# Editing a nanobody against a response regulator receiver protein

The target was a response regulator receiver protein from Geobacteraceae.

Target sequence: MEKRKVLFVDDDVQYLRLLISIVTDVGFDSCRASSAEEALALLATKRFEMMVTDLQMPGMDGLELSTLAKRLDPDMEIVLVTGAVSPEVLVRAATIGISTVLAKPCRVEEIKALVQEGAGASIPAAPTGSGAWRLGRCC

Starting nanobody, numbered sequentially along the chain: EVQLVESGGGLVQAGGSLGLSCSASGLVSSIIYTGWYRQAPGKQREFVARIYFVDYETYADTVKGRFTISRDNAKNTVYLQMNSLKPEDTAVYYCSSLTLSLRSYWGQGTLVTVSS

Backbone model:
């Protein structure tokens, strides 16, 4: 079985470094991008089975980035991370084909589970302020 | 290295239409997206429209429904079709491309004047 290759996109460099260290410890391939433009350059040249992207970024946001990613590879699994979950965000994410929305701050266990198991992962309940929304196909 | 050349600017009456072209040369396979920007006298440059390598387009709110961006990959050319033009659309229009190296390249601009 091929290792999962995961793209992490977040303009918070310290958070990205933490996520990468965790994924590396479990033996997965990963790349990071600190902007939507950097992410697009990686997507144009490499194949990823999963992208974990922040919603709120300067310029292009994570929903627009996810739309482009799905047009490039409809089978790519996308996890959206946001500090501001709303019904509008969830509807747009489902329409785009995003599989999971996580509330910031995300726990290490949540990201690890999604990277290891994909959309079928059991995401441990957060003790405070966090949430996860599994999204089906939009009708 | 990418070089961009705009063409198609000119004078047009309000309500009319005009098409702009942006021809790219050099390392065109490295282009992630190409967009159109405009700058009216005394104003800041503003985004108009952008087309990505995956056939996804986005527009500024002020031009949605009136302008259409498109691409001909065989000619390495991006087009901006401008319909229902208003005097407020008067500006120098620039094309710009972002490449895989995360560098932006700009054309020299083409003037569009919309008379009332």
């Amino acid at each position: 079985m091929e290792k999962r290759k995961v793209l992490f996109v977040d303009d918070d460099v310290q958070y990205l470094r933490l996520l990468i260290s965790i994924v590396t410890d479990v033996g997965f391939d990963s790349c990071r991008a600190s902007s939507a433009e950097e992410a697009l350059a990686l997507l144009a040249t490499k194949r990823f089975e999963m992208m974990v992207t922040d919603l709120q970024m300067p310029g292009m946001d994570g929903l627009e980035l996810s739309t482009l990613a799905k047009r490039l590879d409809p089978d790519m699994e996308i996890v959206l991370v946001t500090g501001a979950v709303s019904p509008e965000v969830l509807v747009r994410a489902a329409t785009i084909g995003i599989s999971t929305v996580l509330a910031k701050p995300c726990r290490v266990e949540e990201i690890k589970a999604l990277v290891q198991e994909g959309a079928g992962a059991s995401i441990p309940a957060a003790p405070t302020g966090s949430g996860a929304w599994r999204l089906g196909r939009c009708c | 290295e990418v070089q961009l050349v705009e063409s198609g600017g000119g004078l047009v009456q309000a309500g009319g239409s005009l098409g702009l072209s942006c021809s790219a040369s050099g390392l065109v396979s490295s282009i992630i997206y190409t967009g159109w920007y405009r700058q009216a006298p005394g104003k800041q440059r503003e985004f108009v429209a952008r087309i990505y390598f995956v056939d996804y387009e986005t527009y500024a709110d002020t031009v949605k429904g009136r302008f259409t961006i498109s691409r001909d990959n065989a000619k390495n050319t991006v087009y901006l079709q401008m319909n229902s033009l208003k005097p407020e659309d008067t500006a120098v229009y620039y094309c710009s491309s972002l490449t895989l190296s995360l560098r932006s390249y700009w054309g020299q601009g083409t003037l569009v004047t919309v008379s009332s």

All structures and binding changes described here were computational predictions, not laboratory measurements.

1. The first variant combined V54L, T58M and L100V and was predicted to strengthen binding. In CDR2, Leu54 kept valine's contacts with target Leu68, Arg71 and Leu72 and added a backbone hydrogen bond to Arg71. Met58 lay against target Gly59, whereas threonine had only grazed Glu64. In CDR3, Val100 held on to target Ala41 but gave up Thr45. Elsewhere, contacts with target Ala44 and Thr67 disappeared, while the binder gathered around target Glu37: Tyr33 packed against it, Arg50 formed a salt bridge and Tyr52 made a hydrogen bond. Pairing that carboxylate plausibly helped, though no single edit could be credited. This variant became the reference, the design on which further edits were made.

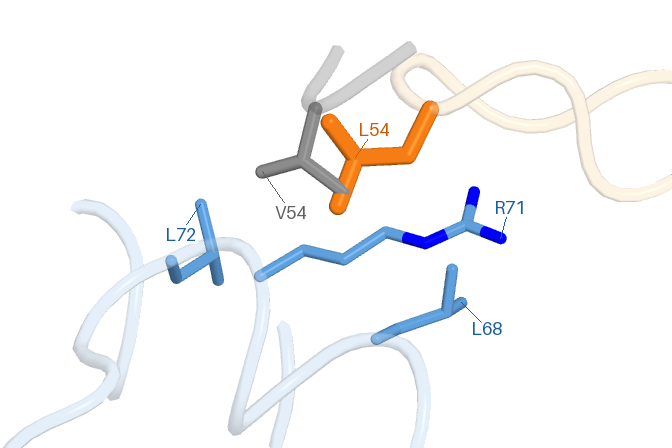
Binder edit V54L beside target Leu68, Arg71 and Leu72, with the old side chain gray, the new one orange and target residues blue. The close-ups each come from a single predicted structure, whose polar contacts are dashed; a bond that most other predictions lack is treated as absent in the text.

2. Together, L54S and Y56F were predicted to weaken binding severely, and the model could not place the nanobody reliably. In the reference, binder Tyr56 rested on target Met60, Glu64 and Leu68 and hydrogen-bonded to Glu64. Phenylalanine lacks the hydroxyl for such a bond, and serine offers little to cover target Leu68 and Leu72. Either loss could have mattered, and neither edit was kept.

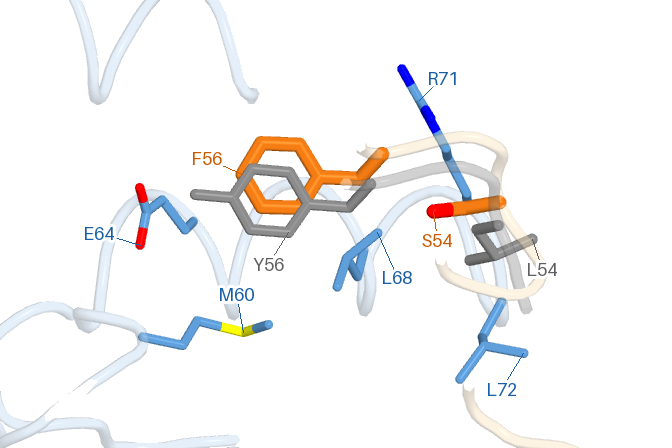
Binder edits Y56F and L54S with target Met60, Glu64, Leu68, Arg71 and Leu72.

3. V100I alone was predicted to be neutral. Isoleucine touched target Ala41 just as valine had, so its extra carbon apparently found nothing useful to add. The reference kept Val100.

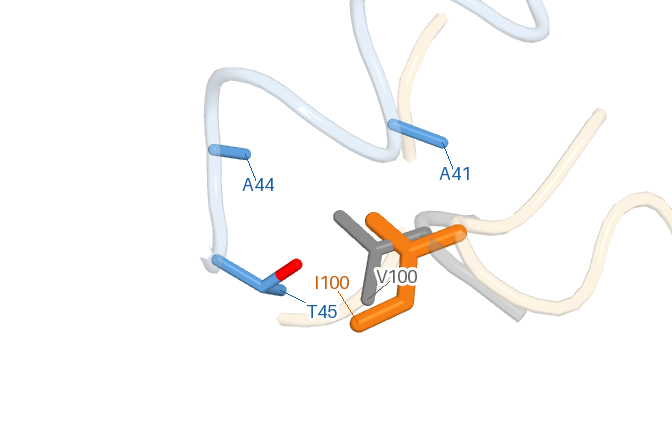
Binder edit V100I near target Ala41, Ala44 and Thr45.

4. A variant carrying F53M, L54V and V100L was far less likely to bind, by the model. It had no dependable bound arrangement from which to read new contacts. The edits altered binder Phe53, which had met target Leu40 and Leu72, along with the side chains facing target Leu68 and Ala41. All three stayed hydrophobic, suggesting a problem of shape, but their effects could not be separated here. The reference stood.

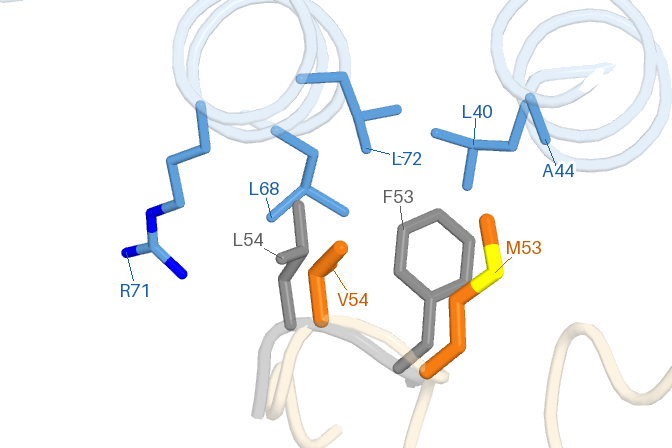
Binder edits L54V and F53M with target Leu40, Ala44, Leu68, Arg71 and Leu72.

5. F53M by itself was predicted to boost binding. The contacts did not explain the gain: phenylalanine had reached target Leu40 and Leu72, and methionine touched only Leu72. A flexible chain may simply have fitted more easily than a rigid ring. The result also pointed to L54V, V100L or their combination as the trouble in the previous variant. Met53 joined the reference.

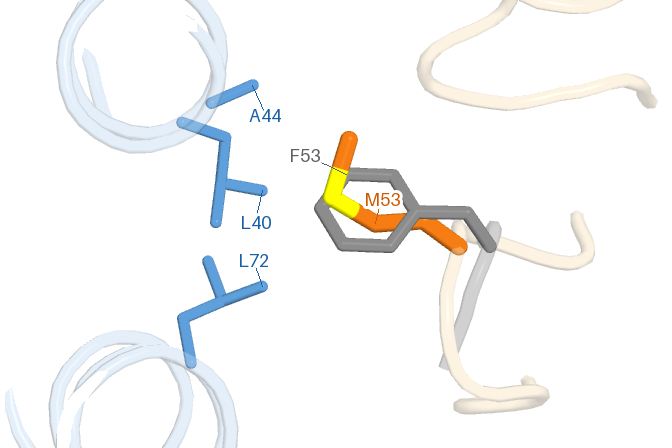
Binder edit F53M beside target Leu40, Ala44 and Leu72.

6. Pairing Y33F with Y56L was predicted to destabilize the complex greatly. Binder Phe33 still leaned on target Glu37, as the tyrosine had. Leu56 stayed against target Met60 and Leu68 but lost both the packing and the hydrogen bond with Glu64. That made position 56 the likelier cause, since tyrosine could serve the greasy patch and the neighboring acid at once, although a cost from Y33F was not excluded. Both tyrosines were retained.

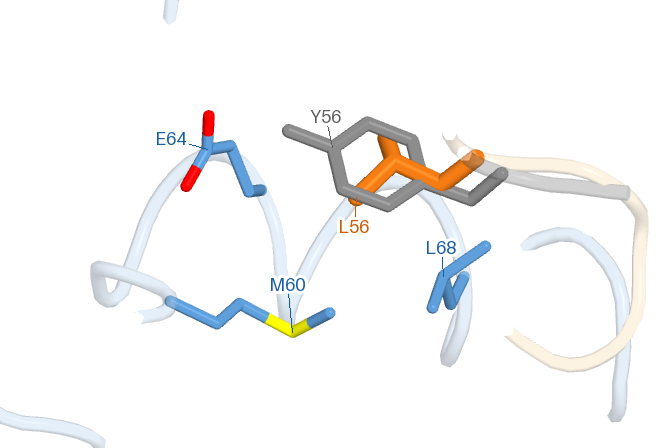
Binder edit Y56L with target Met60, Glu64 and Leu68.

7. Y33L, Y52S and L98V, made together, were predicted to diminish binding sharply, leaving the nanobody's position uncertain. All three original side chains had touched target Glu37, and binder Tyr52 had also hydrogen-bonded to it while contacting target Leu40 and Met60. Shrinking them at once probably dismantled much of the glutamate's surroundings. The edits were dropped.

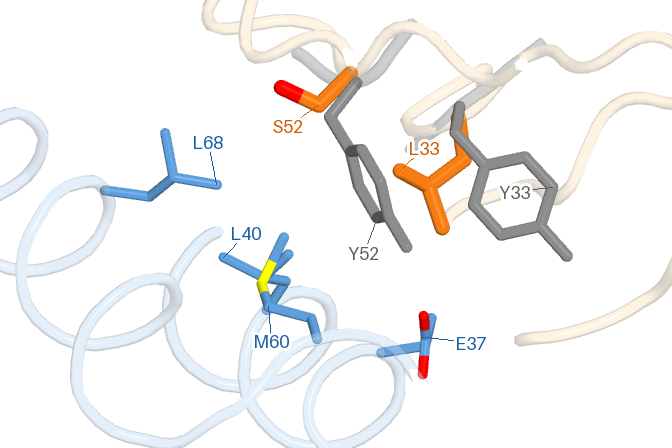
Binder edits Y52S and Y33L, overlaid on the reference pose, with target Glu37, Leu40, Met60 and Leu68.

8. The combination of L54V, Y56F and L102H was predicted to be strongly deleterious, and no trustworthy complex emerged. It shortened the side chain facing target Leu68, Arg71 and Leu72, removed the hydroxyl directed at target Glu64, and put a more polar ring where binder Leu102 had met target Glu38. Y56F had now appeared in two poor variants, but always alongside an edit at position 54, so its own cost was unresolved. The reference was unchanged.

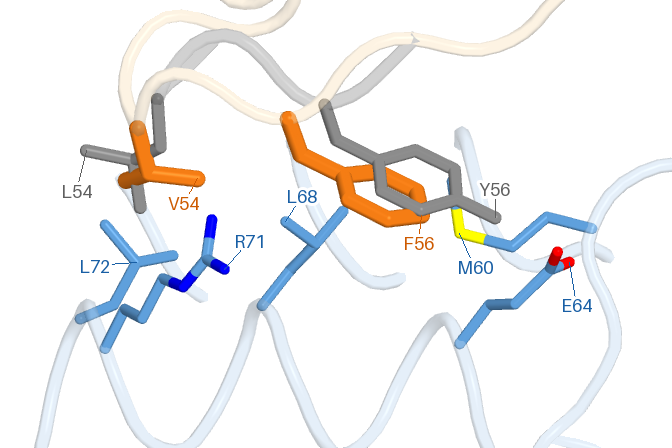
Binder edits Y56F and L54V near target Met60, Glu64, Leu68, Arg71 and Leu72.

9. With L54D as its only edit, the nanobody was much less likely to bind, by the model, which found no convincing placement for it. An aspartate might look like a partner for target Arg71, but the leucine had also covered target Leu68 and Leu72. Burying a short, charged group against those residues would probably cost more than a salt bridge could repay. Leu54 stayed.

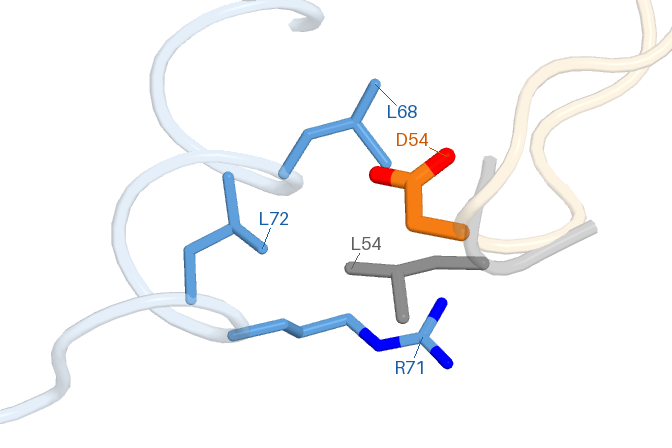
Binder edit L54D, overlaid on the reference pose, with target Leu68, Arg71 and Leu72.

10. Introducing I32M, Y33N and M58W was predicted to weaken binding drastically. The bound geometry was too uncertain to interpret. In the reference, binder Ile32 sat on target Leu40 and Ala41, Tyr33 on target Glu37, and Met58 on target Gly59 in a loop. A longer chain at 32, the missing ring at 33 or a bulky indole against the loop could each have spoiled the fit. None was carried forward.

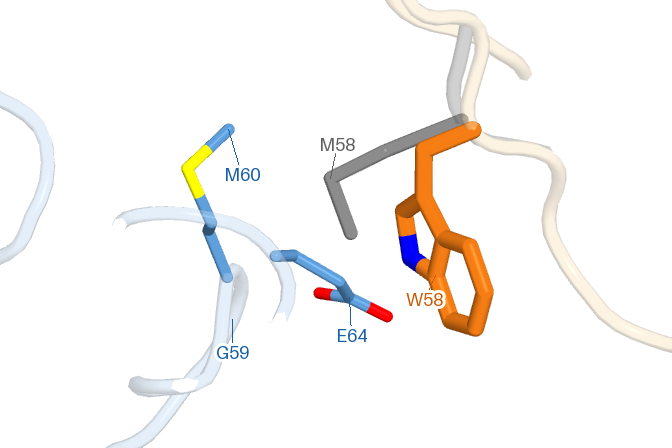
Binder edit M58W, overlaid on the reference pose, with target Gly59, Met60 and Glu64.

11. I32V and L102M together were predicted to stabilize the complex. The smaller Val32 in CDR1 kept target Leu40 and Ala41 and also reached Glu37. In CDR3, Met102 extended across target Glu37, Glu38 and Ala41, where leucine had met only Glu38. Binder Met53 picked up target Leu40 as well. Trimming one side chain and lengthening the other may have let the loops settle more snugly on this helix. The variant became the new reference.

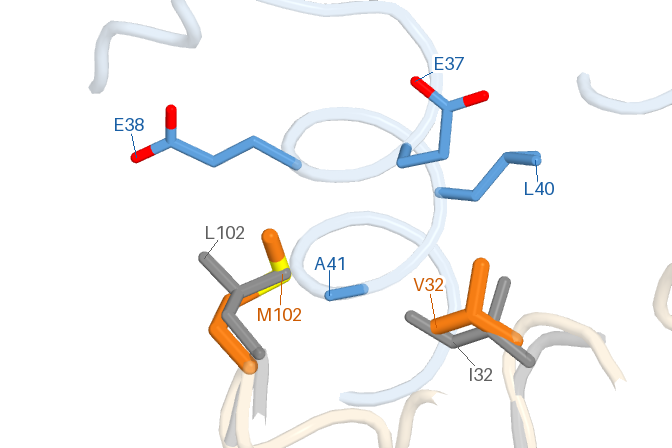
Binder edits I32V and L102M with target Glu37, Glu38, Leu40 and Ala41.

12. V32L with M102L was predicted to diminish binding by a wide margin. Leu32 touched target Leu40 and Ala41 but no longer Glu37, and Leu102 drew back to target Glu38 alone. Unedited binder residues also suffered, with Met53 leaving target Leu40 and Val100 leaving target Ala41. The pattern suggested a general loosening along the helix, and the pair was rejected.

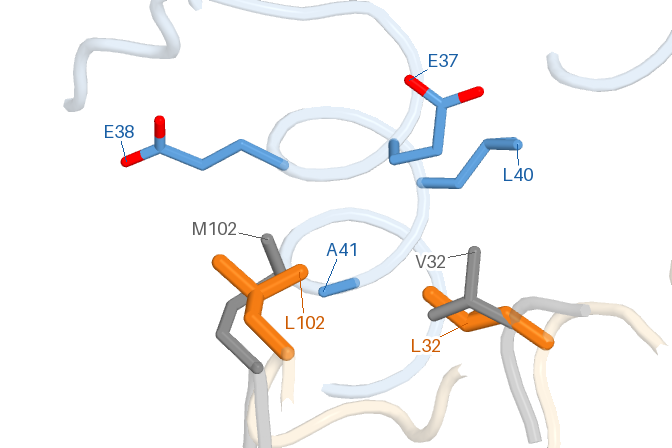
Binder edits V32L and M102L with target Glu37, Glu38, Leu40 and Ala41.

13. The next variant carried V32L, L54V and M102L and was predicted to be highly deleterious relative to the reference. It differed from the preceding variant only at position 54, and this time the model could not settle on a binding mode. That was consistent with Leu54 helping to anchor the nanobody on target Leu68, Arg71 and Leu72 when packing elsewhere was poor. The reference remained in place.

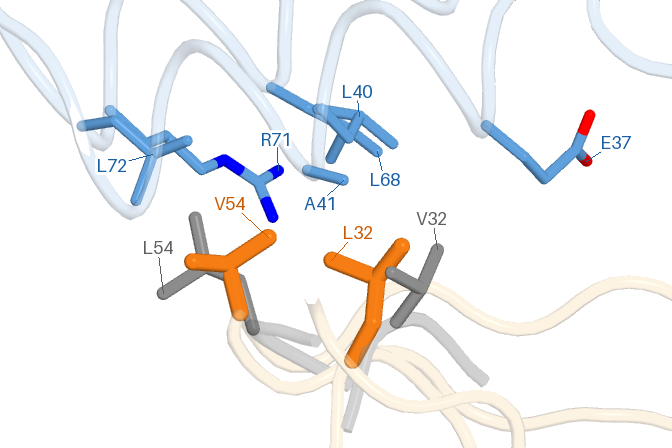
Binder edits L54V and V32L with target Glu37, Leu40, Ala41, Leu68, Arg71 and Leu72.

14. V32I, V100L and M102L restored three starting residues and were predicted to weaken binding. Ile32 lost target Glu37, and Leu102 retained only target Glu38. Leu100 touched target Ala41 alone, whereas Val100 in the current reference also reached Thr45. Binder Met53 came away from both target Leu40 and Leu72, suggesting that conservative swaps in CDR1 and CDR3 could affect how CDR2 sat. These reversions were discarded.

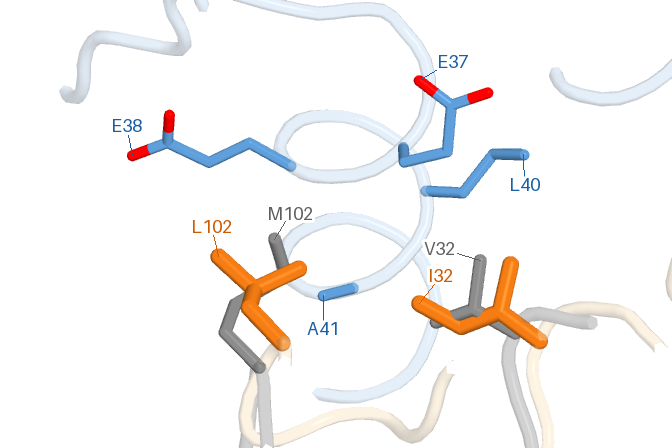
Binder edits V32I and M102L near target Glu37, Glu38, Leu40 and Ala41.

15. The single edit Y52F left the nanobody less likely to bind, by the model. The ring still lay against target Glu37, Leu40 and Met60, but the hydrogen bond to Glu37 was gone. Binder Val32 also parted from target Glu37 and Leu40, and Met53 from target Leu40. Because only the hydroxyl had been removed, it probably served both to pair with the acid and to hold the neighboring packing in register. Tyr52 was kept.

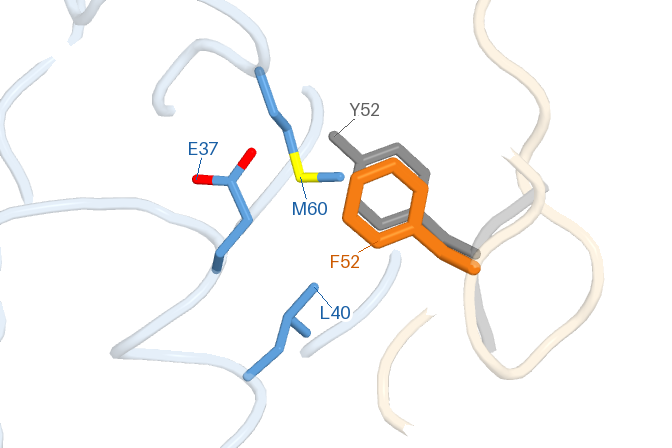
Binder edit Y52F beside target Glu37, Leu40 and Met60.

16. On its own, V32L was predicted to destabilize the complex. Leucine preserved the contacts with target Leu40 and Ala41 but lost Glu37, and binder Met53 again slipped off target Leu40. The longer side chain may have propped the surfaces apart. The penalty was smaller than in variant 12, implying that M102L had added to the damage there. Val32 remained in the reference.

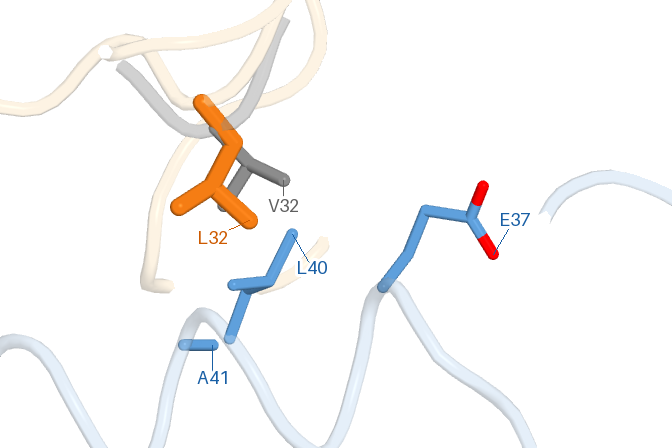
Binder edit V32L beside target Glu37, Leu40 and Ala41.

17. Combining M53F, L54V and V100L was predicted to diminish binding greatly. Phe53 kept target Leu72 but traded Leu40 for Ala44. Val54 still touched target Leu68 and Leu72 and kept the backbone hydrogen bond to Arg71, yet no longer packed against that arginine. Leu100 met target Ala41 and Thr45, as valine had. Meanwhile binder Val32 lost target Glu37 and Leu40, and binder Tyr52 lost its packing against Glu37. These shifts pointed toward the CDR2 edits without isolating either, and the variant was set aside.

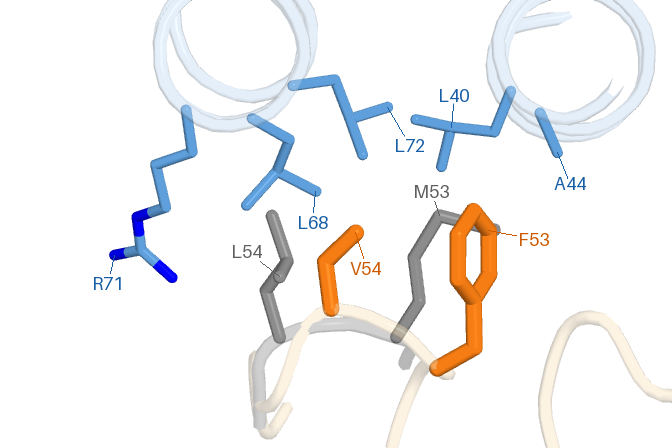
Binder edits L54V and M53F with target Leu40, Ala44, Leu68, Arg71 and Leu72.

18. Y52T was predicted to be severely deleterious, with no credible docking of the nanobody. Threonine has a hydroxyl, but is probably too short to deliver it to target Glu37 or to cover target Leu40 and Met60. Set beside the milder loss with phenylalanine, this suggested that the ring mattered in its own right. The edit was not adopted.

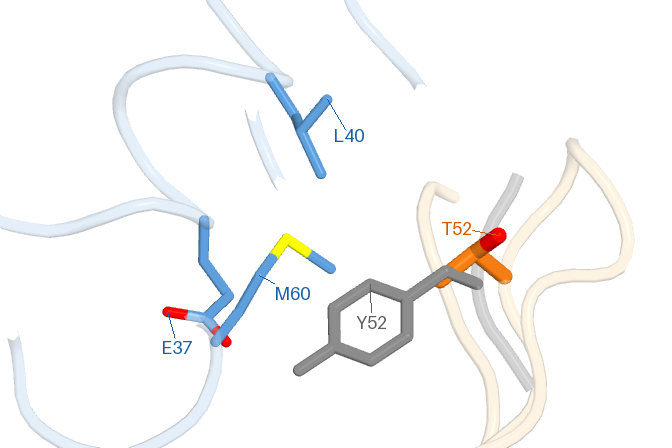
Binder edit Y52T, overlaid on the reference pose, with target Glu37, Leu40 and Met60.

The best design overall was variant 11, which carried I32V, F53M, V54L, T58M, L100V and L102M. By the model, it was far more likely to bind than the starting nanobody, and its interface was predicted with confidence.

Final sequence: EVQLVESGGGLVQAGGSLGLSCSASGLVSSIVYTGWYRQAPGKQREFVARIYMLDYEMYADTVKGRFTISRDNAKNTVYLQMNSLKPEDTAVYYCSSLTVSMRSYWGQGTLVTVSS

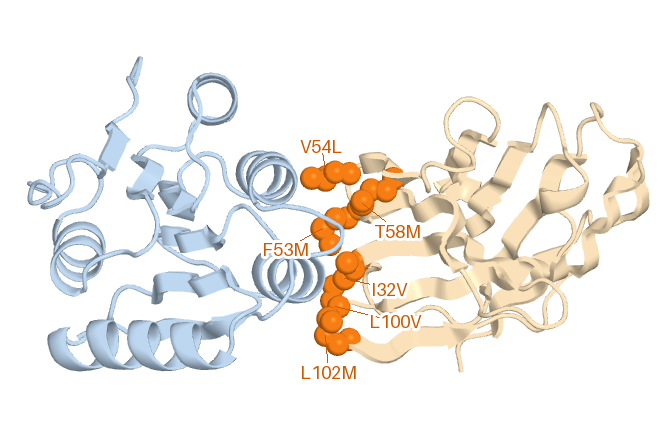
The whole final complex, with the target pale blue, the binder pale orange and the side chains that differ from the start as orange spheres.

The predictions favored a binder that covered the target's hydrophobic surface while giving the adjacent acids polar partners. CDR2 carried much of that interface. The clearest preferences were for tyrosine at 52, with its ring on target Leu40 and Met60 and its hydroxyl on Glu37, and for a hydrophobic residue at 54, where leucine spanned target Leu68, Arg71 and Leu72. Flexible methionine was preferred to phenylalanine at 53. Binder Tyr56, bonded to target Glu64, and Met58, on the target's Gly59 and Met60 loop, had support only from combined edits. The same held for binder Tyr33 and Leu98 around target Glu37, while the salt-bridging Arg50 was never varied.

Along the target helix from Glu37 to Thr45, the model favored a compact valine at binder position 32 and a long, pliable methionine at 102, and it accepted valine or isoleucine at 100. The changes to avoid, on these predictions, were an acid at 54, leucine at 32, and loss of either the hydroxyl or the ring at 52. Combinations that shortened Leu54 or replaced Tyr33 or Tyr56 were also consistently disfavored.